# What does the helical face of MraZ ask of a minibinder?

Leu96 is the residue to look at first. It is a greasy side chain on a helix of the target, with the positively charged Lys95 on one side and the aromatic Tyr97 on the other. A binder here has to satisfy oil and charge within a few residues of each other. The target is the transcriptional regulator MraZ from Bacteroidota, and the sequence shown may be only one domain of it.

Target sequence: MFNSQYECKLDPKGRLVLPSKIKSAIPEANGTTLMLRMAEDKCLALYPMVEFKKLENQIKALSINNPEQRKLQRAFFITSVDVELDNSGRLLIPKLYQTYAGLEKEVVVVGMGSRIEIWNPENYLNNIIDPADMSSLMEKYLS

Starting binder, 85 residues: MTEIERLKKELKETIEILEKLAQKLDKDSRNLAMSIIKAAKKVRKEVEDKDDLKNTGMIVGKAIAYNDPELAKTPQIKKALGLPN

Here is the predicted structure of the unmutated complex.
């Protein structure tokens, strides 16, 4: 669903204009609400409501009697907040989320299949795999 | 005391509760709590916006409530979560 990466900017209030191709990949039926979550590696994850509901259902199905699964449930529910797209295709990233992810004026927006990711540019570079290593990793995990 | 100053004081107190609680949590729960604490302290120091301060207090309050339901019942944490006393 979502792919590619885009260099974007936050305005002084923390509003982000979604790249047009990212915005157009949001299901028409979604409406204006997206779910924002503190994600792995200090990035933010942004979901259409259908995709968030699927993940939420998987999280709710975890056993509260398994300590590791209960910790995942806590992390998921604590760090999720809804955000609204405005008429200009902008969304306001709450300051706590900006601070968590180290977002400043420049950000990288990444399409990651079912979710959108929002990154500090330096953190993004530190978390991507060198293309030279990709072939061996794909063989290891995808074959 | 201005409303911003009051919100920052309340946020500081809520953060302090989470800091004490974090010391009692297992490693993974403590790591999440500490990430939230670090970000919340920076917001408190640098931000003068009422909505951002309230939202930050709510997230800190959620971290407390999910890890200690009895603390969630206290007036201070209910206030952070936006719940009636």

In the starting model, the binder's second and third helices did most of the work. Val43, Thr56 and Ile59 lay against target Leu96, while Asp52 sat at target Lys95. Further along, Lys62 and Ala63 met target Ile78, and Asp26, in a loop, paired with target Lys71.

Nothing was tested at the bench: the structures are computed, and so is every effect, called from how a structure prediction model scored the interface. Each design below was compared with the best design so far.

## 1. D26L/K62P/N67K

This design changed a loop residue, Asp26, and two residues of the third helix, Lys62 and Asn67. Together the changes are expected to hurt binding badly, so the start was kept. Asp26 had formed a salt bridge with target Lys71, and the side chain of Lys62 had hydrogen-bonded to the backbone of target Phe77 and Ser80. Asn67 only grazed Arg74 and Ile78. The model could not place the new design reliably, so its contacts can't be read. Leucine cannot replace the charge of Asp26, which may be part of the trouble, but three changes came at once.

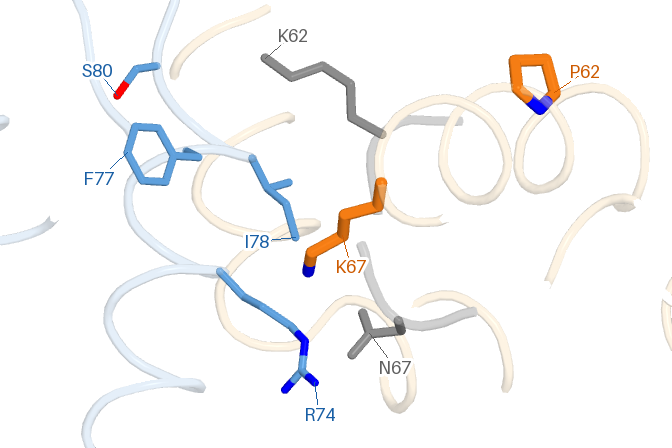
Close-up of K62P and N67K, with the variant laid onto the earlier design's pose; the old side chains are gray, the new ones orange, and target Arg74, Phe77, Ile78 and Ser80 blue. These views use one predicted model apiece and draw its polar contacts as dashes; the discussion ignores those that don't recur across predictions.

## 2. K62Y

Here Lys62, on the third helix, became tyrosine and nothing else moved. This single change is expected to hurt binding a great deal, and it was dropped. The lysine side chain had reached the backbone of target Phe77 and Ser80 and also rested against Ile78. With tyrosine, no trustworthy placement came back. Tyrosine is bulky and aromatic and has no positive charge, so it was probably a poor stand-in for a long, flexible lysine.

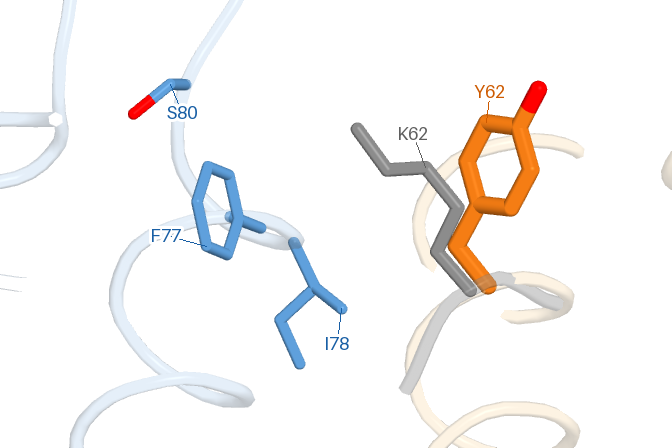
Close-up of K62Y near target Phe77, Ile78 and Ser80.

## 3. L32V/I36Y/V43I

All three changes fell on the second helix. As a set they are expected to hurt binding severely, and the start remained the best design so far. Leu32 had sat against target Ala75, Val43 against target Lys95 and Leu96, and Ile36 had made only marginal contact with Ile78 and Leu96. The new arrangement was too uncertain to interpret. Tyrosine is larger and more polar than isoleucine, which may have been awkward near those greasy residues, though the other two changes could matter as much.

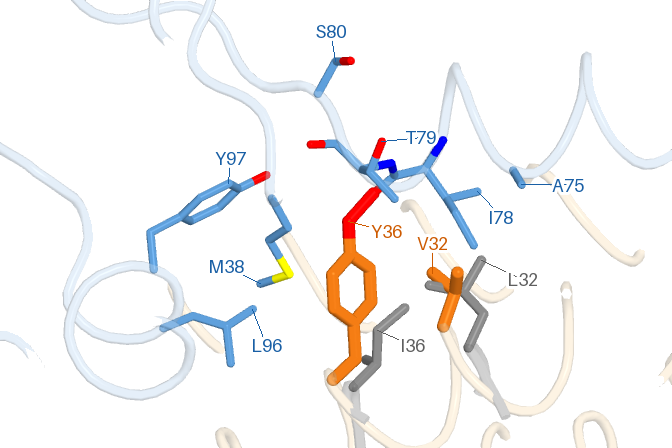
Close-up of L32V and I36Y, with target Met38, Ala75, Ile78 and Leu96 among the residues drawn.

## 4. D52T

Asp52, on the third helix, was changed to threonine on its own. The change is expected to hurt binding badly and was not kept. The aspartate side chain had hydrogen-bonded to the backbone of target Lys95 and lain against that residue. The threonine version gave no pose worth reading. Threonine carries no negative charge, and that charge was probably welcome beside a lysine.

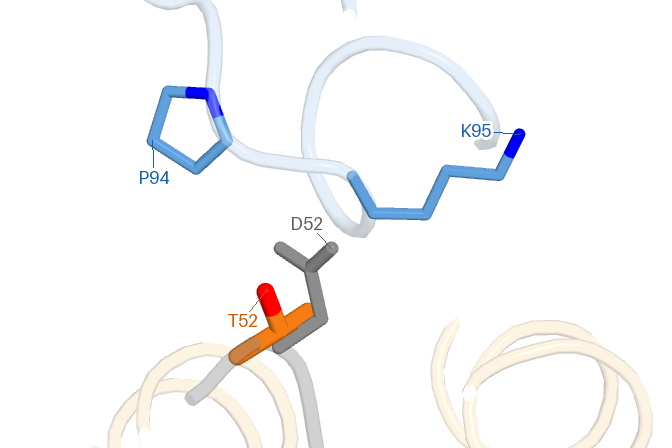
Close-up of D52T near target Pro94 and Lys95.

## 5. I36T/I59G/A63G

This design trimmed one residue on the second helix and two on the third. It is expected to hurt binding by a large margin, so the start still stood. Ile59 had covered target Leu96 and Ala63 had touched Ile78, with Ile36 at the fringe of both. The model did not settle on a dependable complex. Glycine has no side chain to offer a greasy surface, and it also loosens helices, so either glycine may have contributed.

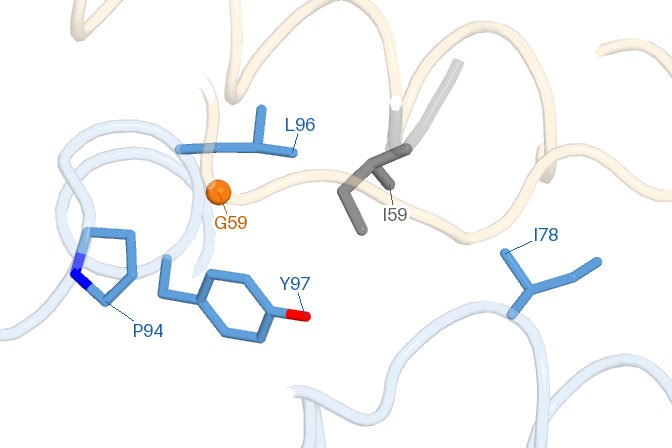
Close-up of I59G, with the variant laid onto the earlier design's pose, near target Ile78, Pro94, Leu96 and Tyr97.

## 6. S29I/S35D/E48D

Two serines on the second helix and a loop glutamate were changed. The set is expected to help binding a great deal, and all three changes were carried forward. Ser29 had brushed target Lys71 and Arg74, and Ile29 now lay against Lys71. Ser35 had only skimmed target Lys42 and Tyr100, whereas Asp35 formed a salt bridge with Lys42 and sat against Tyr100. Residue 48 had no steady contact before or after. The new contacts at position 35 may have contributed, but no single change can be given the credit.

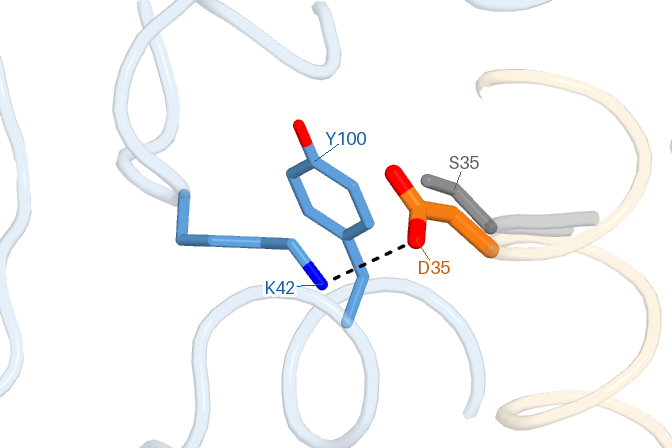
Close-up of S35D near target Lys42 and Tyr100.

## 7. D35L/A39K/K62R

Two changes were on the second helix and one on the third. Together they are expected to hurt binding badly, so the best design so far was unchanged. Asp35 had its salt bridge with target Lys42, Ala39 sat on target Thr99, and Lys62 held the backbone of Ser80 while touching Ile78. None of the replacements could be placed with confidence. Lysine is far longer than alanine and charged, so position 39 may have been crowded, but this design cannot separate the three.

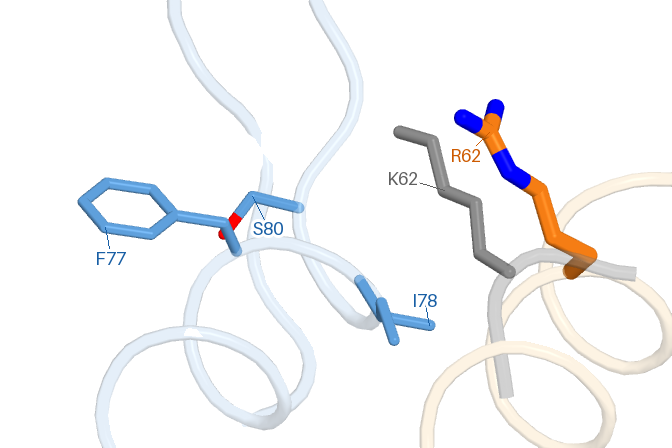
Close-up of K62R near target Phe77, Ile78 and Ser80.

## 8. I29S/M58R/K62R

Ile29 went back to the serine of the start, and two residues of the third helix became arginine. The combination is expected to help binding, and all three changes were kept. Ser29 hydrogen-bonded to target Arg74 in place of Ile29's contact with Lys71. Arg62 bonded to the backbone of target Ile78 and Ser80 and still touched Ile78. Met58 had grazed Val81, while Arg58 had no steady partner. Asp28 also gained a salt bridge with Lys71. Arginine keeps lysine's positive charge and reach, which fits the contacts at position 62, but the gain belongs to the group.

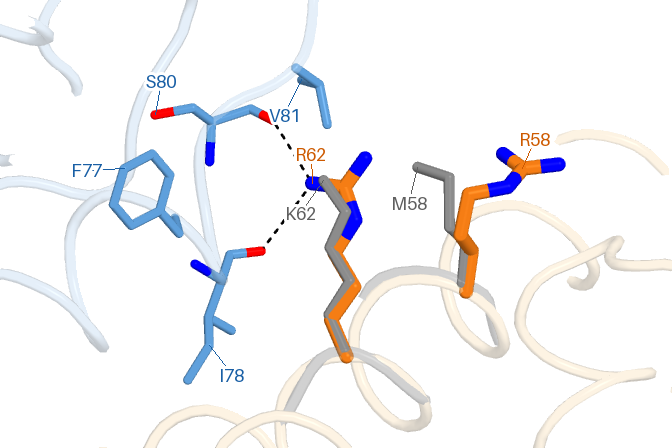
Close-up of M58R and K62R near target Phe77, Ile78, Ser80 and Val81.

## 9. A40V

Ala40, on the second helix, became valine. This one change is expected to hurt binding severely, and it was left out. Alanine had made only light contact with target Leu96, and valine in fact pressed against it more fully. Elsewhere, however, Asp35 lost both target Lys42 and Tyr100, and Arg62 lost its bond to the backbone of Ile78. The likely reason is size: the bulkier side chain may have shifted the binder enough to cost those contacts.

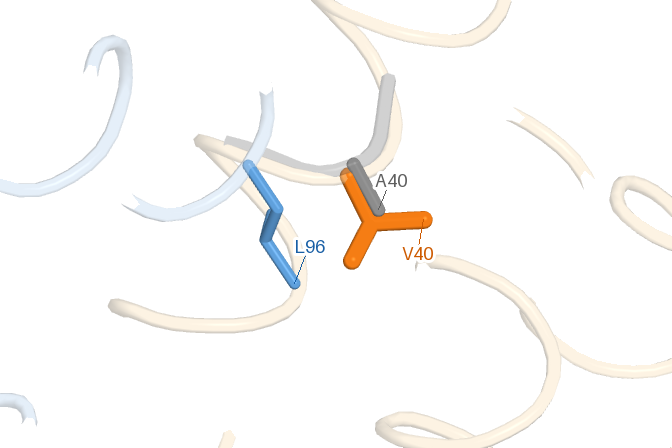
Close-up of A40V near target Leu96.

## 10. A40P

The same alanine was next changed to proline. The change is expected to hurt binding badly, and alanine stayed. The only contact at stake was the light one with target Leu96, and the model offered no reliable new pose. Proline disrupts the middle of a helix, so the damage was probably to the binder's own shape more than to that contact.

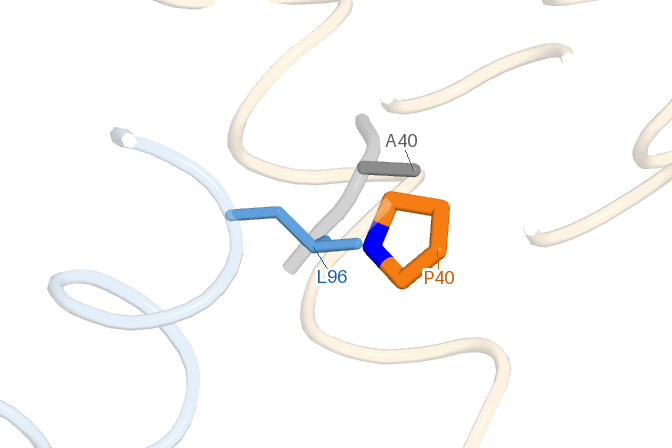
Close-up of A40P near target Leu96.

## 11. N55V

Asn55, on the third helix, became valine. The change is expected to help binding, and it was carried forward. Asparagine had no steady contact with the target, while valine came just close enough to graze target Pro94 and Tyr97. A nonpolar side chain probably suits that neighborhood better than a polar one, although so light a contact explains the gain only in part.

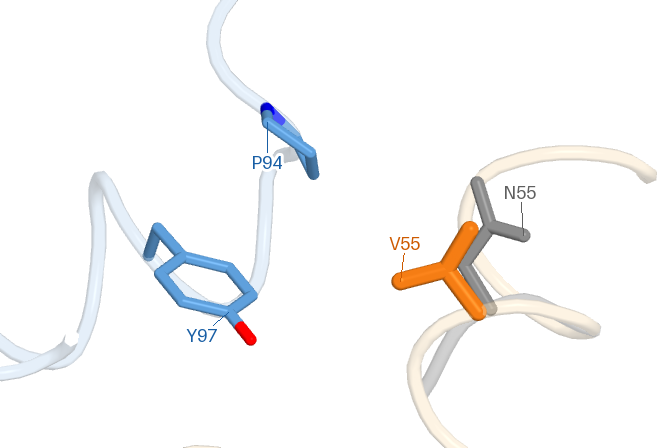
Close-up of N55V near target Pro94 and Tyr97.

## 12. R58Q

Arg58, on the third helix, was changed to glutamine. Binding is expected to stay about the same, so the arginine was kept. Neither side chain had a steady contact with the target. Losing a positive charge made no clear difference, which fits a position that does not meet MraZ directly.

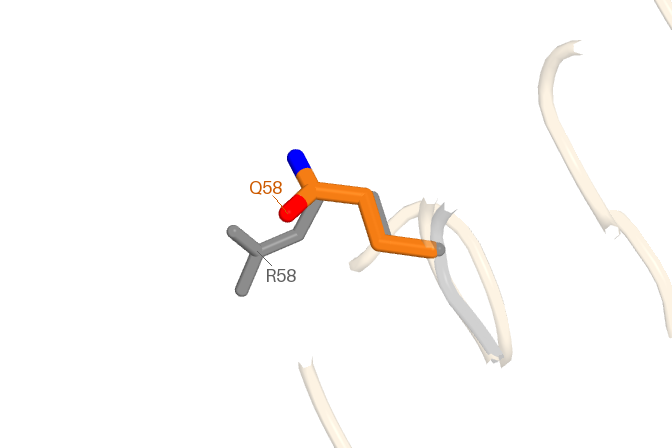
Close-up of R58Q, where no target residue is close enough to be drawn.

## 13. K42L/V47S/R62V

This design changed the binder's own Lys42 on the second helix, Val47 in the loop after it, and Arg62 on the third. The trio is expected to hurt binding badly and was dropped. Leu42 still met target Thr99, but Ser47 lost target Lys95. Val62 kept Ile78 but not the hydrogen bonds to the backbone of Ile78 and Ser80. Asp35 and Ala39 also came away from Tyr100, and Asn67 lost a hydrogen bond to Arg74. Valine's side chain cannot hydrogen-bond, a likely contributor among several.

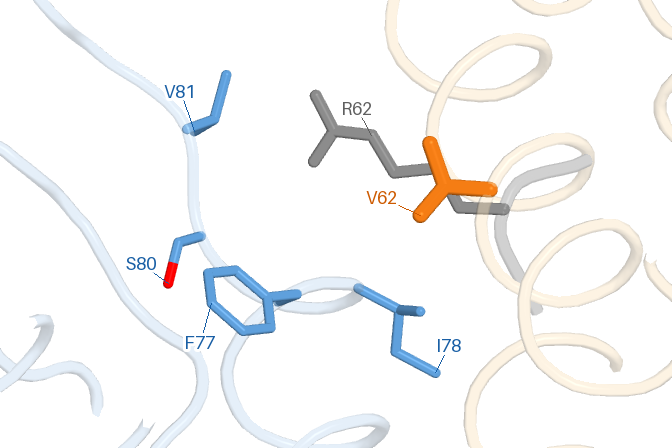
Close-up of R62V near target Phe77, Ile78, Ser80 and Val81.

## 14. K42R/V55T/T56F

One change was on the second helix and two were neighbors on the third. Together they are expected to hurt binding by a wide margin, so the best design so far held. The binder's Lys42 had rested on target Thr99, Val55 had grazed Pro94 and Tyr97, and Thr56 had sat against Leu96. The new contacts could not be trusted. Phenylalanine is much larger than threonine and may not have fitted against Leu96, but that remains a guess in a group of three.

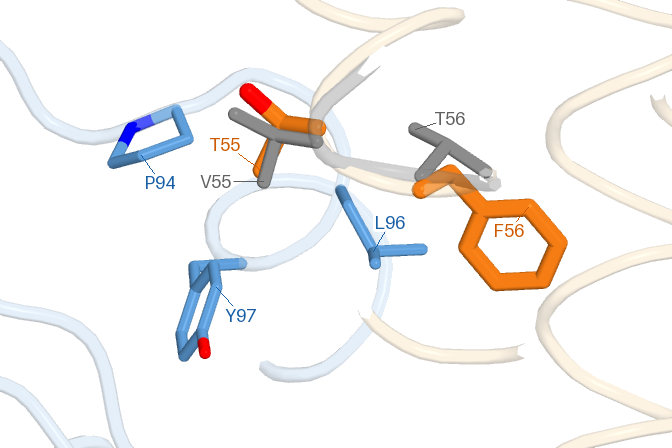
Close-up of V55T and T56F near target Pro94, Leu96 and Tyr97.

## 15. V47Q/I59D/A63I

A loop valine and two residues of the third helix were changed. The set is expected to hurt binding badly, and none of it was kept. Val47 had lain against target Lys95, Ile59 against Leu96 and Tyr97, and Ala63 against Ile78. The model again found no firm pose. Aspartate puts a negative charge where a greasy side chain had faced Leu96, which is a probable cause, though not an isolated one.

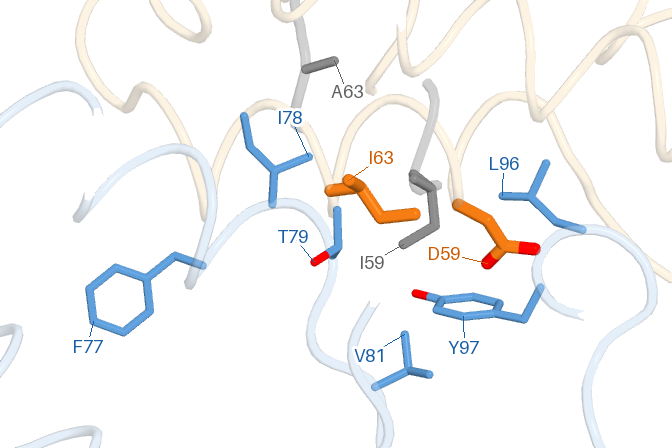
Close-up of I59D and A63I, with the variant laid onto the earlier design's pose, near target Phe77, Ile78, Leu96 and Tyr97, among others.

## 16. D35Y/K42H/A63S

Two changes were on the second helix and one on the third. The combination is expected to hurt binding severely, and it went no further. Tyr35 only skimmed target Tyr100, where Asp35 had sat firmly, and His42 held target Thr99 more weakly than lysine had. Ser63 kept Ile78. Ser29 and Leu32 picked up Arg74, yet Asp26 lost its salt bridge with Lys71. Losing that pairing of opposite charges may have outweighed the gains.

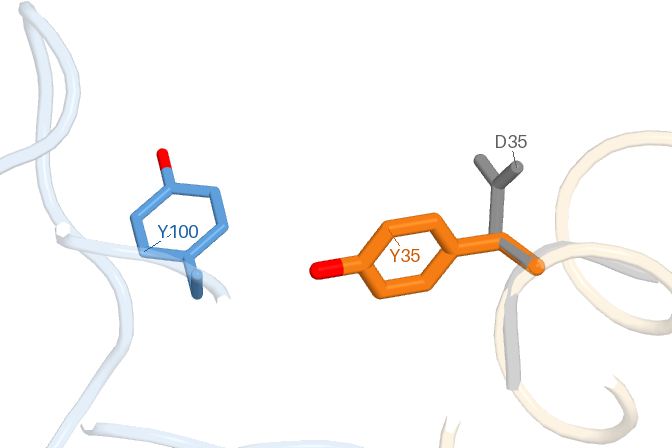
Close-up of D35Y, with the old binder laid onto the new pose, near target Tyr100.

## 17. L32N/A40M/Y66W

Two residues of the second helix and one of the third were changed. The design is expected to hurt binding, plainly but less drastically than many others, and it was not adopted. Asn32 lost target Ala75, and Met40 pressed on Leu96. Trp66 kept Tyr66's contacts with Arg74, Phe77 and Ile78 and added Gln73. Asp35 traded Tyr100 for Lys42, Ile36 reached Met38 and Tyr100, and Asp26 no longer rested on Lys71. Polar asparagine was probably a poor match for Ala75, but the changes were not separated.

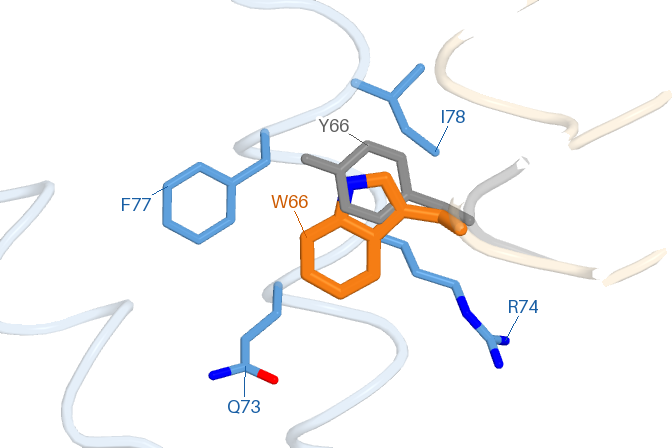
Close-up of Y66W near target Gln73, Arg74, Phe77 and Ile78.

## 18. D35T

Asp35, on the second helix, was changed to threonine alone. Binding is expected to be about the same, so aspartate stayed. Both side chains sat against target Tyr100, although Ala39 lost its own touch on that tyrosine. By this stage the aspartate no longer showed a salt bridge with target Lys42, so contact with Tyr100 may matter more here than charge.

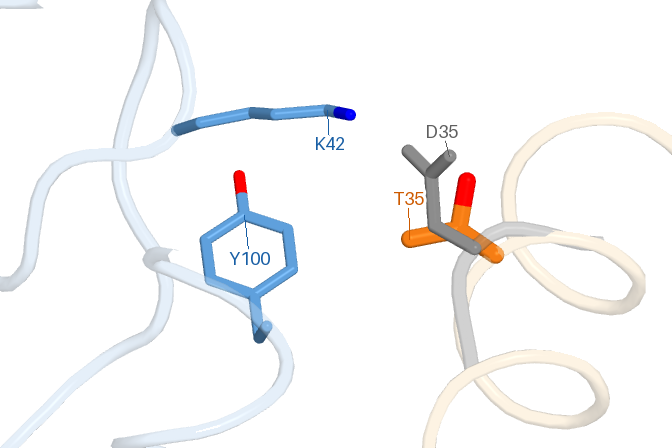
Close-up of D35T near target Lys42 and Tyr100.

## The best design overall

The design that added N55V was never surpassed. It differs from the start by S35D, E48D, N55V, M58R and K62R, and it is predicted to bind far better than the start did.

Final binder: MTEIERLKKELKETIEILEKLAQKLDKDSRNLAMDIIKAAKKVRKEVDDKDDLKVTGRIVGRAIAYNDPELAKTPQIKKALGLPN

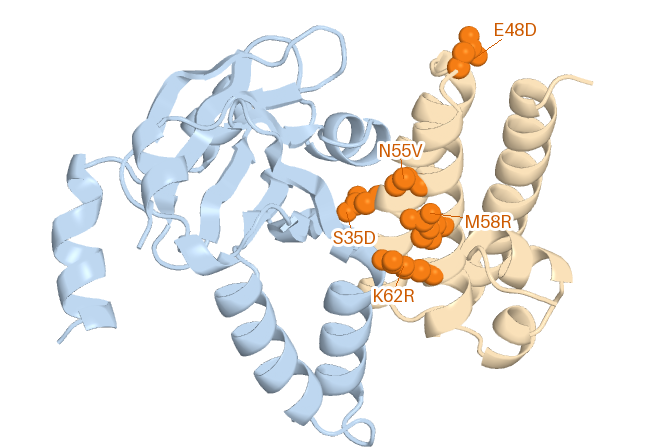
The whole final complex, with the target in pale blue, the binder in pale orange, and the side chains that differ from the start as orange spheres.

## What this target wants from a binder

The predictions favor a long, positively charged side chain at position 62, where it can hydrogen-bond to the target backbone around Ile78 and Ser80. Lysine and arginine both appeared in good designs. Tyrosine failed on its own, and proline and valine failed in groups. At position 52 they favor aspartate beside target Lys95, since threonine alone was costly.

Position 40 should stay alanine. Valine and proline each failed alone, and methionine appeared only in a group that did worse. More contact with Leu96 did not pay for the extra bulk.

Position 55 favors a small nonpolar residue near Pro94 and Tyr97, with valine ahead of asparagine. Position 35 accepts aspartate or threonine against Tyr100, while leucine and tyrosine failed there only alongside other changes. Position 58 tolerates arginine or glutamine and seems to have little direct say.

The rest is less certain, because those positions were changed only in groups. The safest reading is to keep Ile59 greasy against Leu96, Ala63 small against Ile78, Leu32 nonpolar against Ala75, and Asp26 negative opposite Lys71. Avoid glycine or a charge at position 59, and be wary of any change that improves one contact while loosening the others.